Side-chain replacements in a minibinder against a DUF1617 family protein

The target is a DUF1617 family protein from Levilactobacillus brevis.

Target sequence: MQLKFKNHDLKPLNTLLTELKIKGASVNRARYRIVQLLEAQSKTLTHDSQTLVSEYASRDVSGNPIIKDNNYQIDPVKQVEFSKASNELMNEPLLITVDDYVPQLKKLYAFINEYDGELEGTSAYAFGVFLDALEDAGIK

Starting binder sequence: NELSEEEIAAIARRNKEKADRFYEEYGPPSKVARFEEDPDGKITLNISVDAFDEDNEELFDFLLEQLQAVFGNQ

This is the structural model for those sequences.
Amino acid sequence: MQLKFKNHDLKPLNTLLTELKIKGASVNRARYRIVQLLEAQSKTLTHDSQTLVSEYASRDVSGNPIIKDNNYQIDPVKQVEFSKASNELMNEPLLITVDDYVPQLKKLYAFINEYDGELEGTSAYAFGVFLDALEDAGIK
Amino acid sequence: NELSEEEIAAIARRNKEKADRFYEEYGPPSKVARFEEDPDGKITLNISVDAFDEDNEELFDFLLEQLQAVFGNQ
Repeated sequence: MQLKFKNHDLKPLNTLLTELKIKGASVNRARYRIVQLLEAQSKTLTHDSQTLVSEYASRDVSGNPIIKDNNYQIDPVKQVEFSKASNELMNEPLLITVDDYVPQLKKLYAFINEYDGELEGTSAYAFGVFLDALEDAGIK
Repeated sequence: NELSEEEIAAIARRNKEKADRFYEEYGPPSKVARFEEDPDGKITLNISVDAFDEDNEELFDFLLEQLQAVFGNQ
């Protein structure tokens, strides 16, 4: 089974899961597992972002991206299309495979669903996205 | 081949004006990505090679928020 997010959810989810105060070794193991998976996906997004920038960057006669003063350069005629492609990348599905973590995720779901403490920052958004992803995957 | 130098310059000027309005309203450009004008008046979007290293929060904020604020539904 898979938890379904979008690439733009990475930062809010990581912030929530690292800042939420949780007691219990089993629940914290589930939190740690999800954080590890999200961090791996963040590295993938960074690589995909660099590939995207390289695709739109100015190129030399050999077809290699030009690096000037340690920068890629995106010419004016490409900038709007690059912006659209960046938005599409950030809206792409991010899928977390969790078949080996189901019991731990059920414990985490129960803790979060019954949580009566205050959440700070943009954590209300991340809270909803995370619970919806668990429920849609059949974890209640 | 399809666009004249005048047409490219017009696009560059429009994009620079949008970026300048964003920077005036929301503060200076990102350290990892910014619009720059060279001495010849050419305007490019410059993205640091270092943006793809360790802490990429600034890169994702640029890609998600700043680009969309400047160019948004175009």

All structures and changes in binding described here are computed predictions, and none has been measured.

1. The first mutant carries T44S and F60Y. Binder T44, on the second strand, grazes target Q73, I74, D75 and Q79, while F60, on the second helix, rests against target L45, T46 and M90. The predicted effect is neutral, and the starting binder remains the working design. S44 stays peripheral, and Y60 trades target T46 for K11. Keeping an aromatic ring probably preserves enough of the packing.

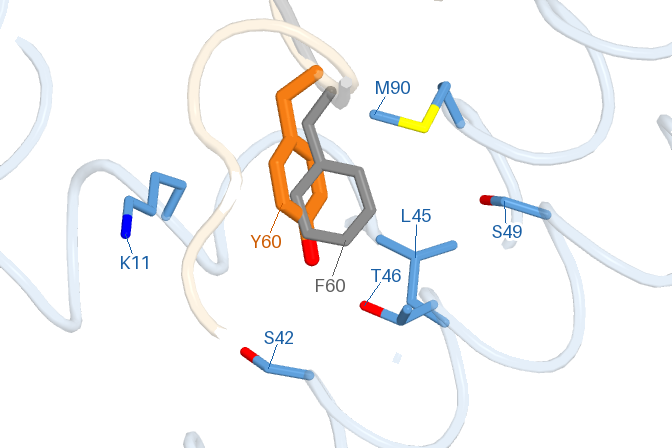
F60Y beside target K11, L45, T46 and M90, with the old side chain gray, the new one orange and target residues blue. The close-ups each come from a single predicted structure, whose polar contacts are dashed; the text follows the consensus of the predictions, so the two can differ.

2. S48Q, D50T and D61N alter polar binder positions. The S48 backbone hydrogen-bonds to target N71, D50 hydrogen-bonds to target N70, and D61 forms a salt bridge with target K11. The predicted effect is strongly negative. Q48 keeps the backbone bond, but T50 only brushes target N70 and N61 has no lasting partner. Removing both carboxylates plausibly costs the interface useful polar anchors.

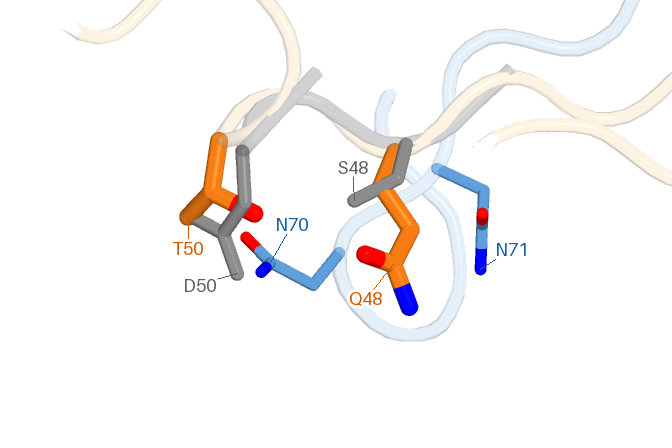
S48Q and D50T beside target N70 and N71.

3. This mutant combines N15W, K42Q, F52M and E57R. Binder N15, on the first helix, hydrogen-bonds to target P76 and Q79; K42 and E57 pair with target D75 and K11, respectively; and the loop residue F52 nestles among target T46, S49, Q50, V53 and Y72. A large negative effect is predicted, with no reliable placement of the binder. Lost charge pairing, added bulk and the missing ring could each contribute.

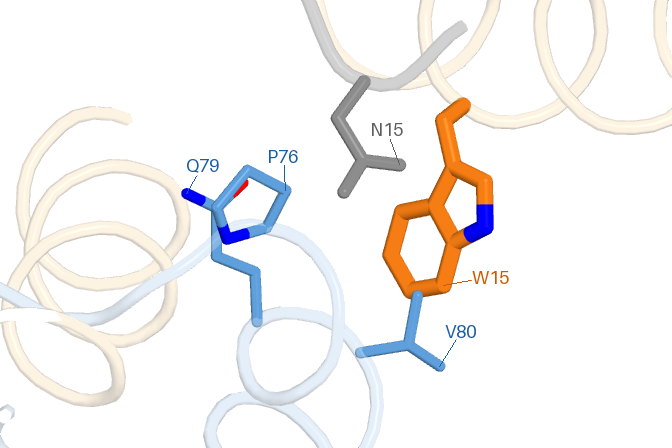
N15W overlaid on the working design's pose, near target P76, Q79 and V80.

4. D50Y and F52H change the binder loop that meets target N70 and the patch around V53. They come with L64F and L67V on the second helix, where the leucines touch target H8 and M90, and F82 and S83, respectively. The predicted effect is sharply negative, and the complex cannot be modelled with confidence. Disturbing loop and helix together may leave too little complementary surface.

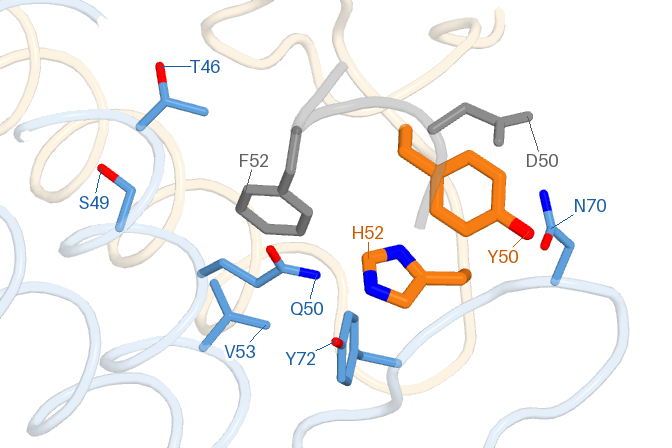
F52H and D50Y overlaid on the working design's pose, near target Q50, V53, N70 and Y72.

5. The replacements are K42V, I47M, S48F and L67R. On the binder strand, K42 pairs with target D75, I47 contacts target V53 and F82, and S48 bonds to target N71; helical L67 also lies against target F82. The prediction is heavily negative and gives no dependable binding arrangement. A charged arginine beside the target's F82 ring is one plausible cause.

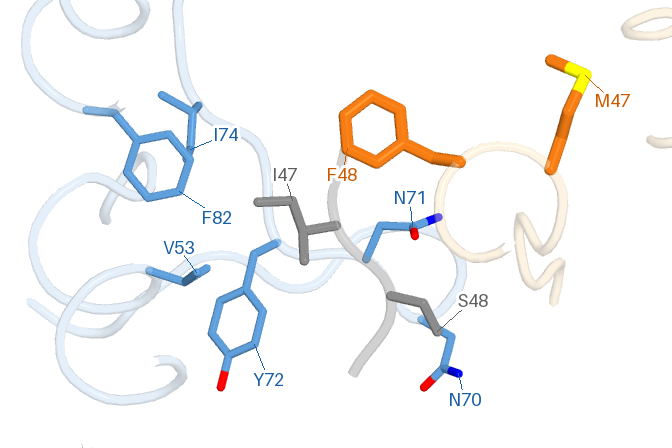
I47M and S48F overlaid on the working design's pose, near target V53, N71, Y72 and F82.

6. L3A, L45K, V49M and L64A replace aliphatic binder residues. L3 touches target V77, L45 covers target I74, Q79 and F82, V49 meets target I67, N70 and Y72, and L64 reaches target H8 and M90. The predicted effect is very negative, with the binder's position uncertain. The alanines remove nonpolar surface, and the lysine probably suits the hydrophobic patch at target I74 and F82 poorly.

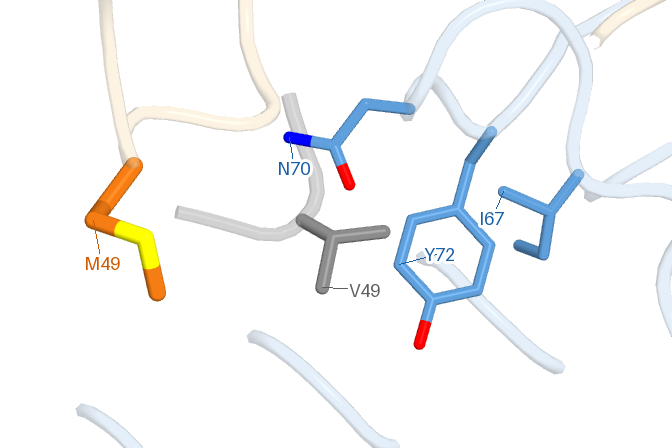
V49M overlaid on the working design's pose, near target I67, N70 and Y72.

7. L45R is combined with S48A and F71Y. Binder L45 sits against target I74, Q79 and F82, S48 bonds to target N71 through its backbone, and F71 lies along target Q79, V80 and S83. The predicted effect is again strongly negative, and no trustworthy complex emerges. Since alanine can keep a backbone bond and tyrosine keeps the ring, the charge at binder position 45 is the likeliest suspect.

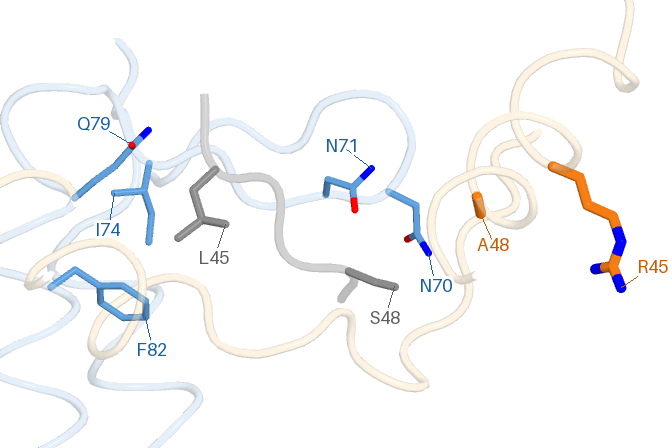
L45R and S48A overlaid on the working design's pose, near target N71, I74, Q79 and F82.

8. This mutant pairs L45F, at the binder position facing target I74, Q79 and F82, with Q74A at the binder's C-terminus, whose backbone bonds to target K84. The predicted effect is positive, and the mutant becomes the working design. F45 keeps its backbone bond and packing with target I74, which binder I47 now also touches, while A74 has no steady partner. Phenylalanine preserves the site's nonpolar character, but the contacts do not clearly explain the gain.

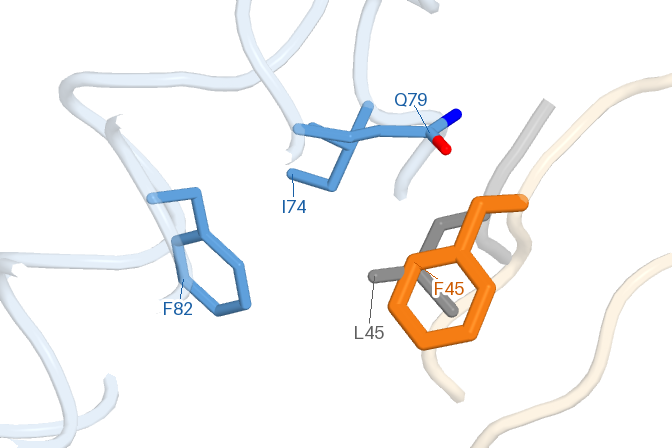
L45F beside target I74, Q79 and F82.

9. N46L, V49A and Q66F come next. Binder N46 leans on target N71, V49 meets target I67, N70 and Y72, and Q66, in the current model, bonds to target S83 and touches S86. A positive effect is predicted, and all three replacements enter the working design. The binder shifts: L46 extends to target Q73, A49 gives up target I67 but keeps its backbone bond to N70, and F66 makes no stable contact. Binder K42 regains its salt bridge to target D75. The strand may sit more comfortably, though no single replacement can be credited.

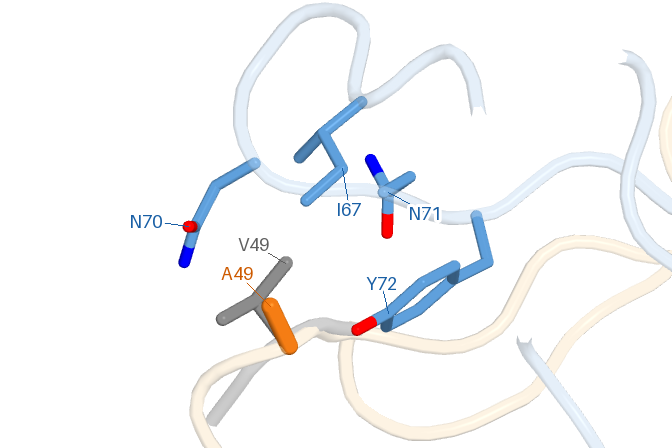
V49A beside target I67, N70, N71 and Y72.

10. F52W enlarges the binder ring lying among target T46, S49, Q50, V53 and Y72, and L64K replaces a leucine resting on target M90. The predicted effect is large and negative. W52 loses target T46 and Y72, while K64 leaves M90 to bond with target S42 and touch target L45. The indole may fit the site poorly, and the new polar bond seems not to compensate.

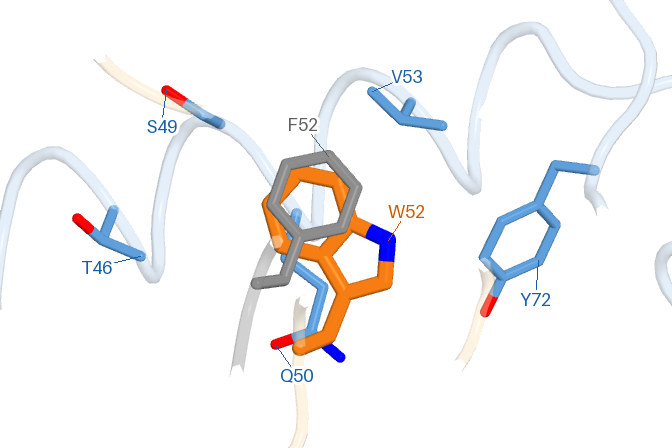
F52W beside target T46, S49, Q50, V53 and Y72.

11. The mutant carries L3H, D50N and F60L. Binder L3 now touches target V80, D50 bonds to target N70, and F60 spans target L45, T46 and S49. The predicted effect is markedly negative. H3 and N50 keep their partners, but L60 retains only target T46, and the salt bridge from binder K42 to target D75 disappears. The smaller side chain at position 60 probably covers the target helix less well.

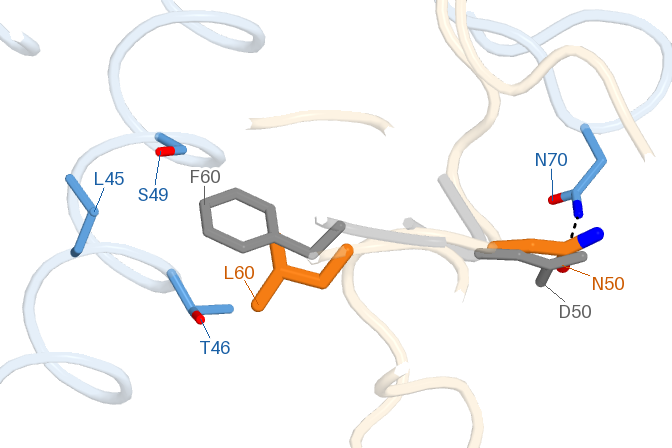
F60L and D50N beside target L45, T46, S49 and N70.

12. I8E, I47Y, S48Q and F52A are made together. Binder I8 contacts target P76 and V77, I47 contacts target V53 and F82, S48 bonds to target N71, and F52 fills the site beside target Y72. A strongly negative effect is predicted. The binder moves, with E8 reaching target V80, Y47 exchanging target F82 for Y72 and I74, and Q48 losing the backbone bond. A52 scarcely reaches the target, so the vacated space is a likely cost.

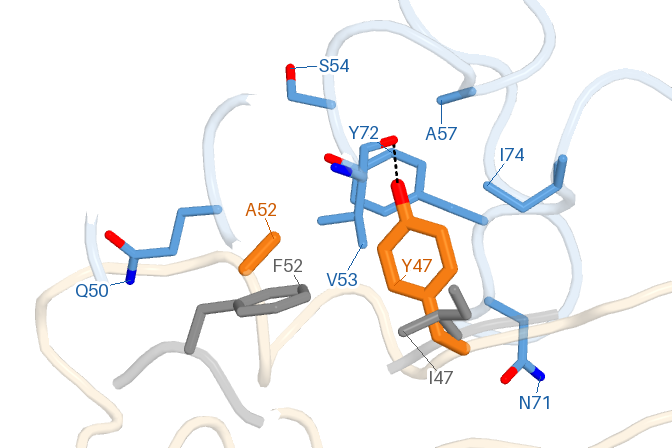
I47Y and F52A beside target Q50, V53, Y72 and I74.

13. The replacements are K31N, F52H, L64Y and F71V. Binder K31 skims target N71, F52 occupies its site by target V53, L64 touches target M90, and F71 lies on target F82 and S83. The predicted effect is negative by a wide margin. N31 remains marginal and Y64 adds target H8, but H52 holds only target Q50 and V71 only target S83. Shrinking both phenylalanines probably sacrifices hydrophobic packing.

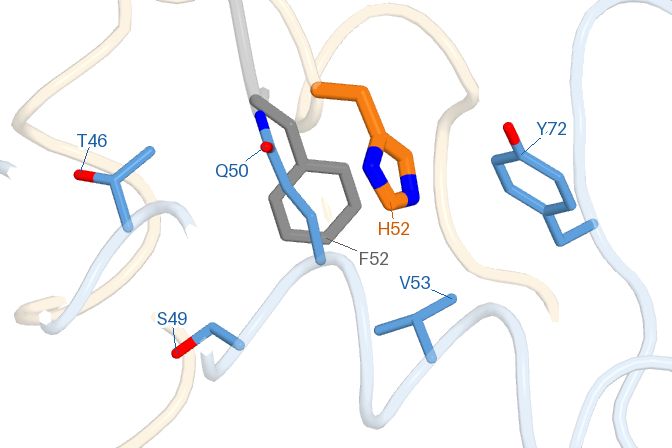
F52H beside target T46, S49, Q50, V53 and Y72.

14. This mutant has F45L, L46M, F62H and A74Q. Binder F45 now covers target I74, Q79 and F82, and L46 touches target N71 and Q73; F62 and A74 have no steady partners. The predicted effect is positive, making this the working design. L45 and M46 keep the same contacts, H62 stays off the interface, and Q74 grazes target S83. These contacts leave the gain unexplained. Because both replacements from mutant 8 are reversed, neither appears essential.

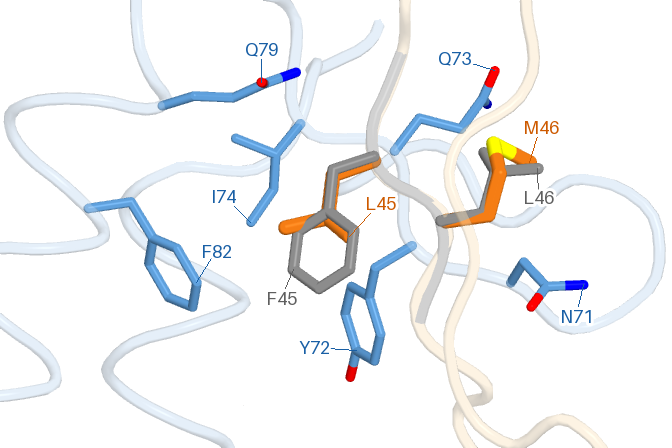
F45L and L46M beside target N71, Q73, I74, Q79 and F82.

15. D50E, F52D and E65S change the binder's hydrogen-bond partner for target N70, its ring beside target V53 and Y72, and a helical residue without a stable contact. The prediction is a large negative effect. E50 still bonds to target N70 and S65 brushes target K11, but D52 swaps all the ring's packing for a hydrogen bond to target Y72. A small charged group is probably a poor substitute on this partly nonpolar surface.

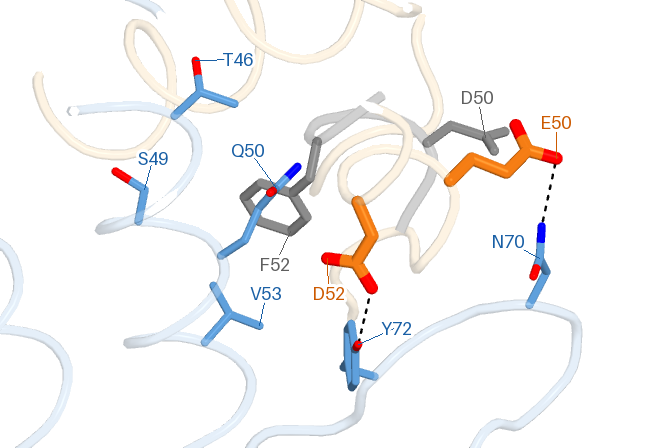
F52D and D50E beside target Q50, V53, N70 and Y72.

16. L45W accompanies F52Q. Binder L45 packs against target I74, Q79 and F82, and F52 against the patch around target V53. The predicted effect is strongly negative. In a shifted complex, W45 keeps only target I74, while Q52 touches target Y72 and bonds through its backbone to target Q50. Tryptophan may be too bulky, although the loss of the ring at position 52 could suffice.

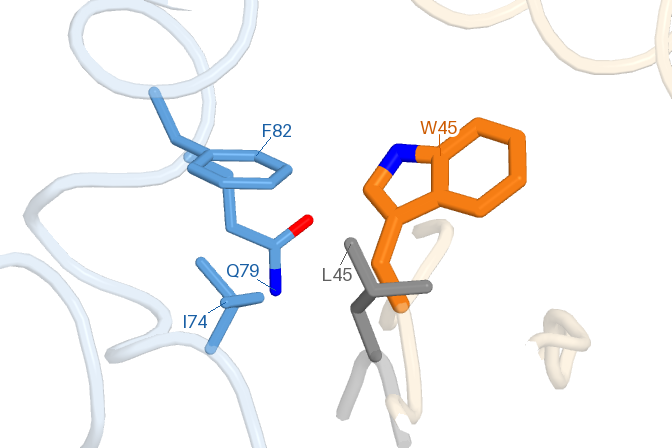
L45W beside target I74, Q79 and F82.

17. The mutant combines F35H, F52S and L67R. Binder F35, on the first strand, lightly touches target Q79, F52 sits by target V53 and Y72, and L67 rests on target F82. The effect is predicted to be severely negative, with no credible placement on the target. Serine and arginine presumably strip nonpolar cover from both patches.

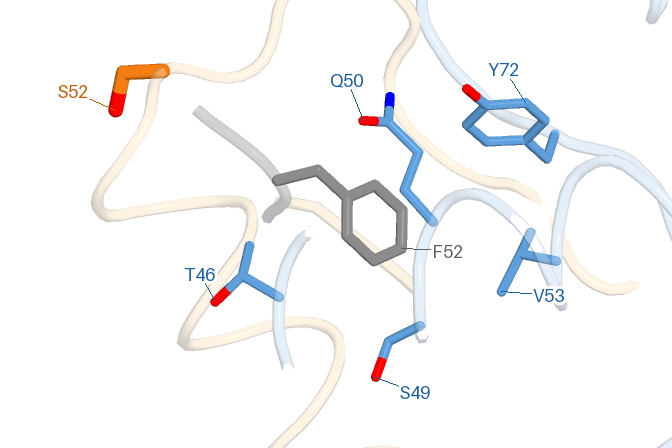
F52S overlaid on the working design's pose, near target T46, S49, Q50, V53 and Y72.

18. D50L, F60L and F71H are combined. Binder D50 bonds to target N70, F60 spans target L45, T46 and S49, and F71 lies on target F82 and S83. The predicted effect is negative, though more moderately. L50 loses the hydrogen bond, L60 loses target S49, and H71 bonds to target S83 but leaves F82. The new bond probably does not repay the reduced packing.

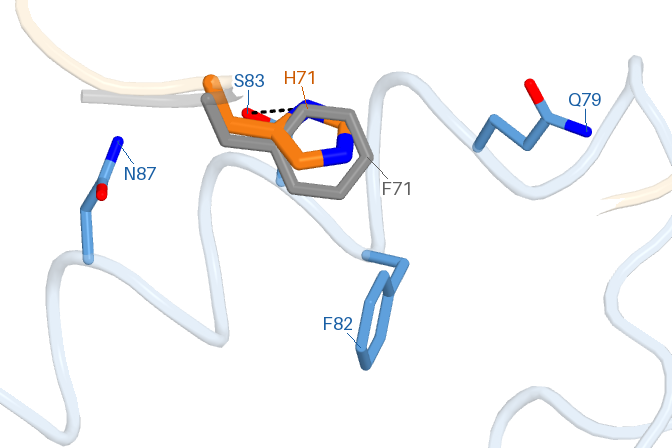
F71H beside target Q79, F82, S83 and N87.

The best design overall is mutant 14, which differs from the start by N46M, V49A, F62H and Q66F. It is predicted to bind far better, with a confidently modelled interface.

Final binder sequence: NELSEEEIAAIARRNKEKADRFYEEYGPPSKVARFEEDPDGKITLMISADAFDEDNEELFDHLLEFLQAVFGNQ

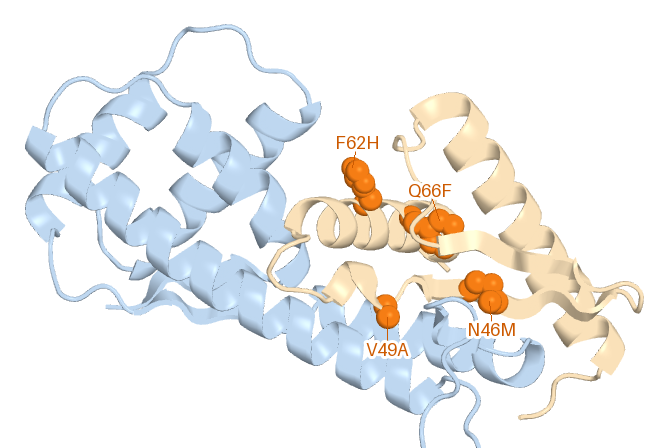
The final complex, with the target pale blue, the binder pale orange and side chains that differ from the start as orange spheres.

Against this target, the predictions favor a binder strand whose backbone pairs with target N70, Y72 and I74, supported by nonpolar side chains. Binder position 45 suits leucine or phenylalanine, with I47, L67 and F71 helping to cover target F82. Leucine or methionine at binder position 46 and alanine at 49 accompany predicted gains. The predictions also favor phenylalanine at binder position 52, an aromatic ring at 60, and leucine at 64 against target M90. Around this core, binder K42, D50 and D61 supply polar partners for target D75, N70 and K11.

The changes to avoid are positive charge at binder positions 45, 64 and 67, smaller side chains at 60 and 71, and replacement of D50 or F52. Every mutant lacking F52 is predicted to bind far worse. Since all replacements were made in combination, these preferences remain inferences from recurring patterns.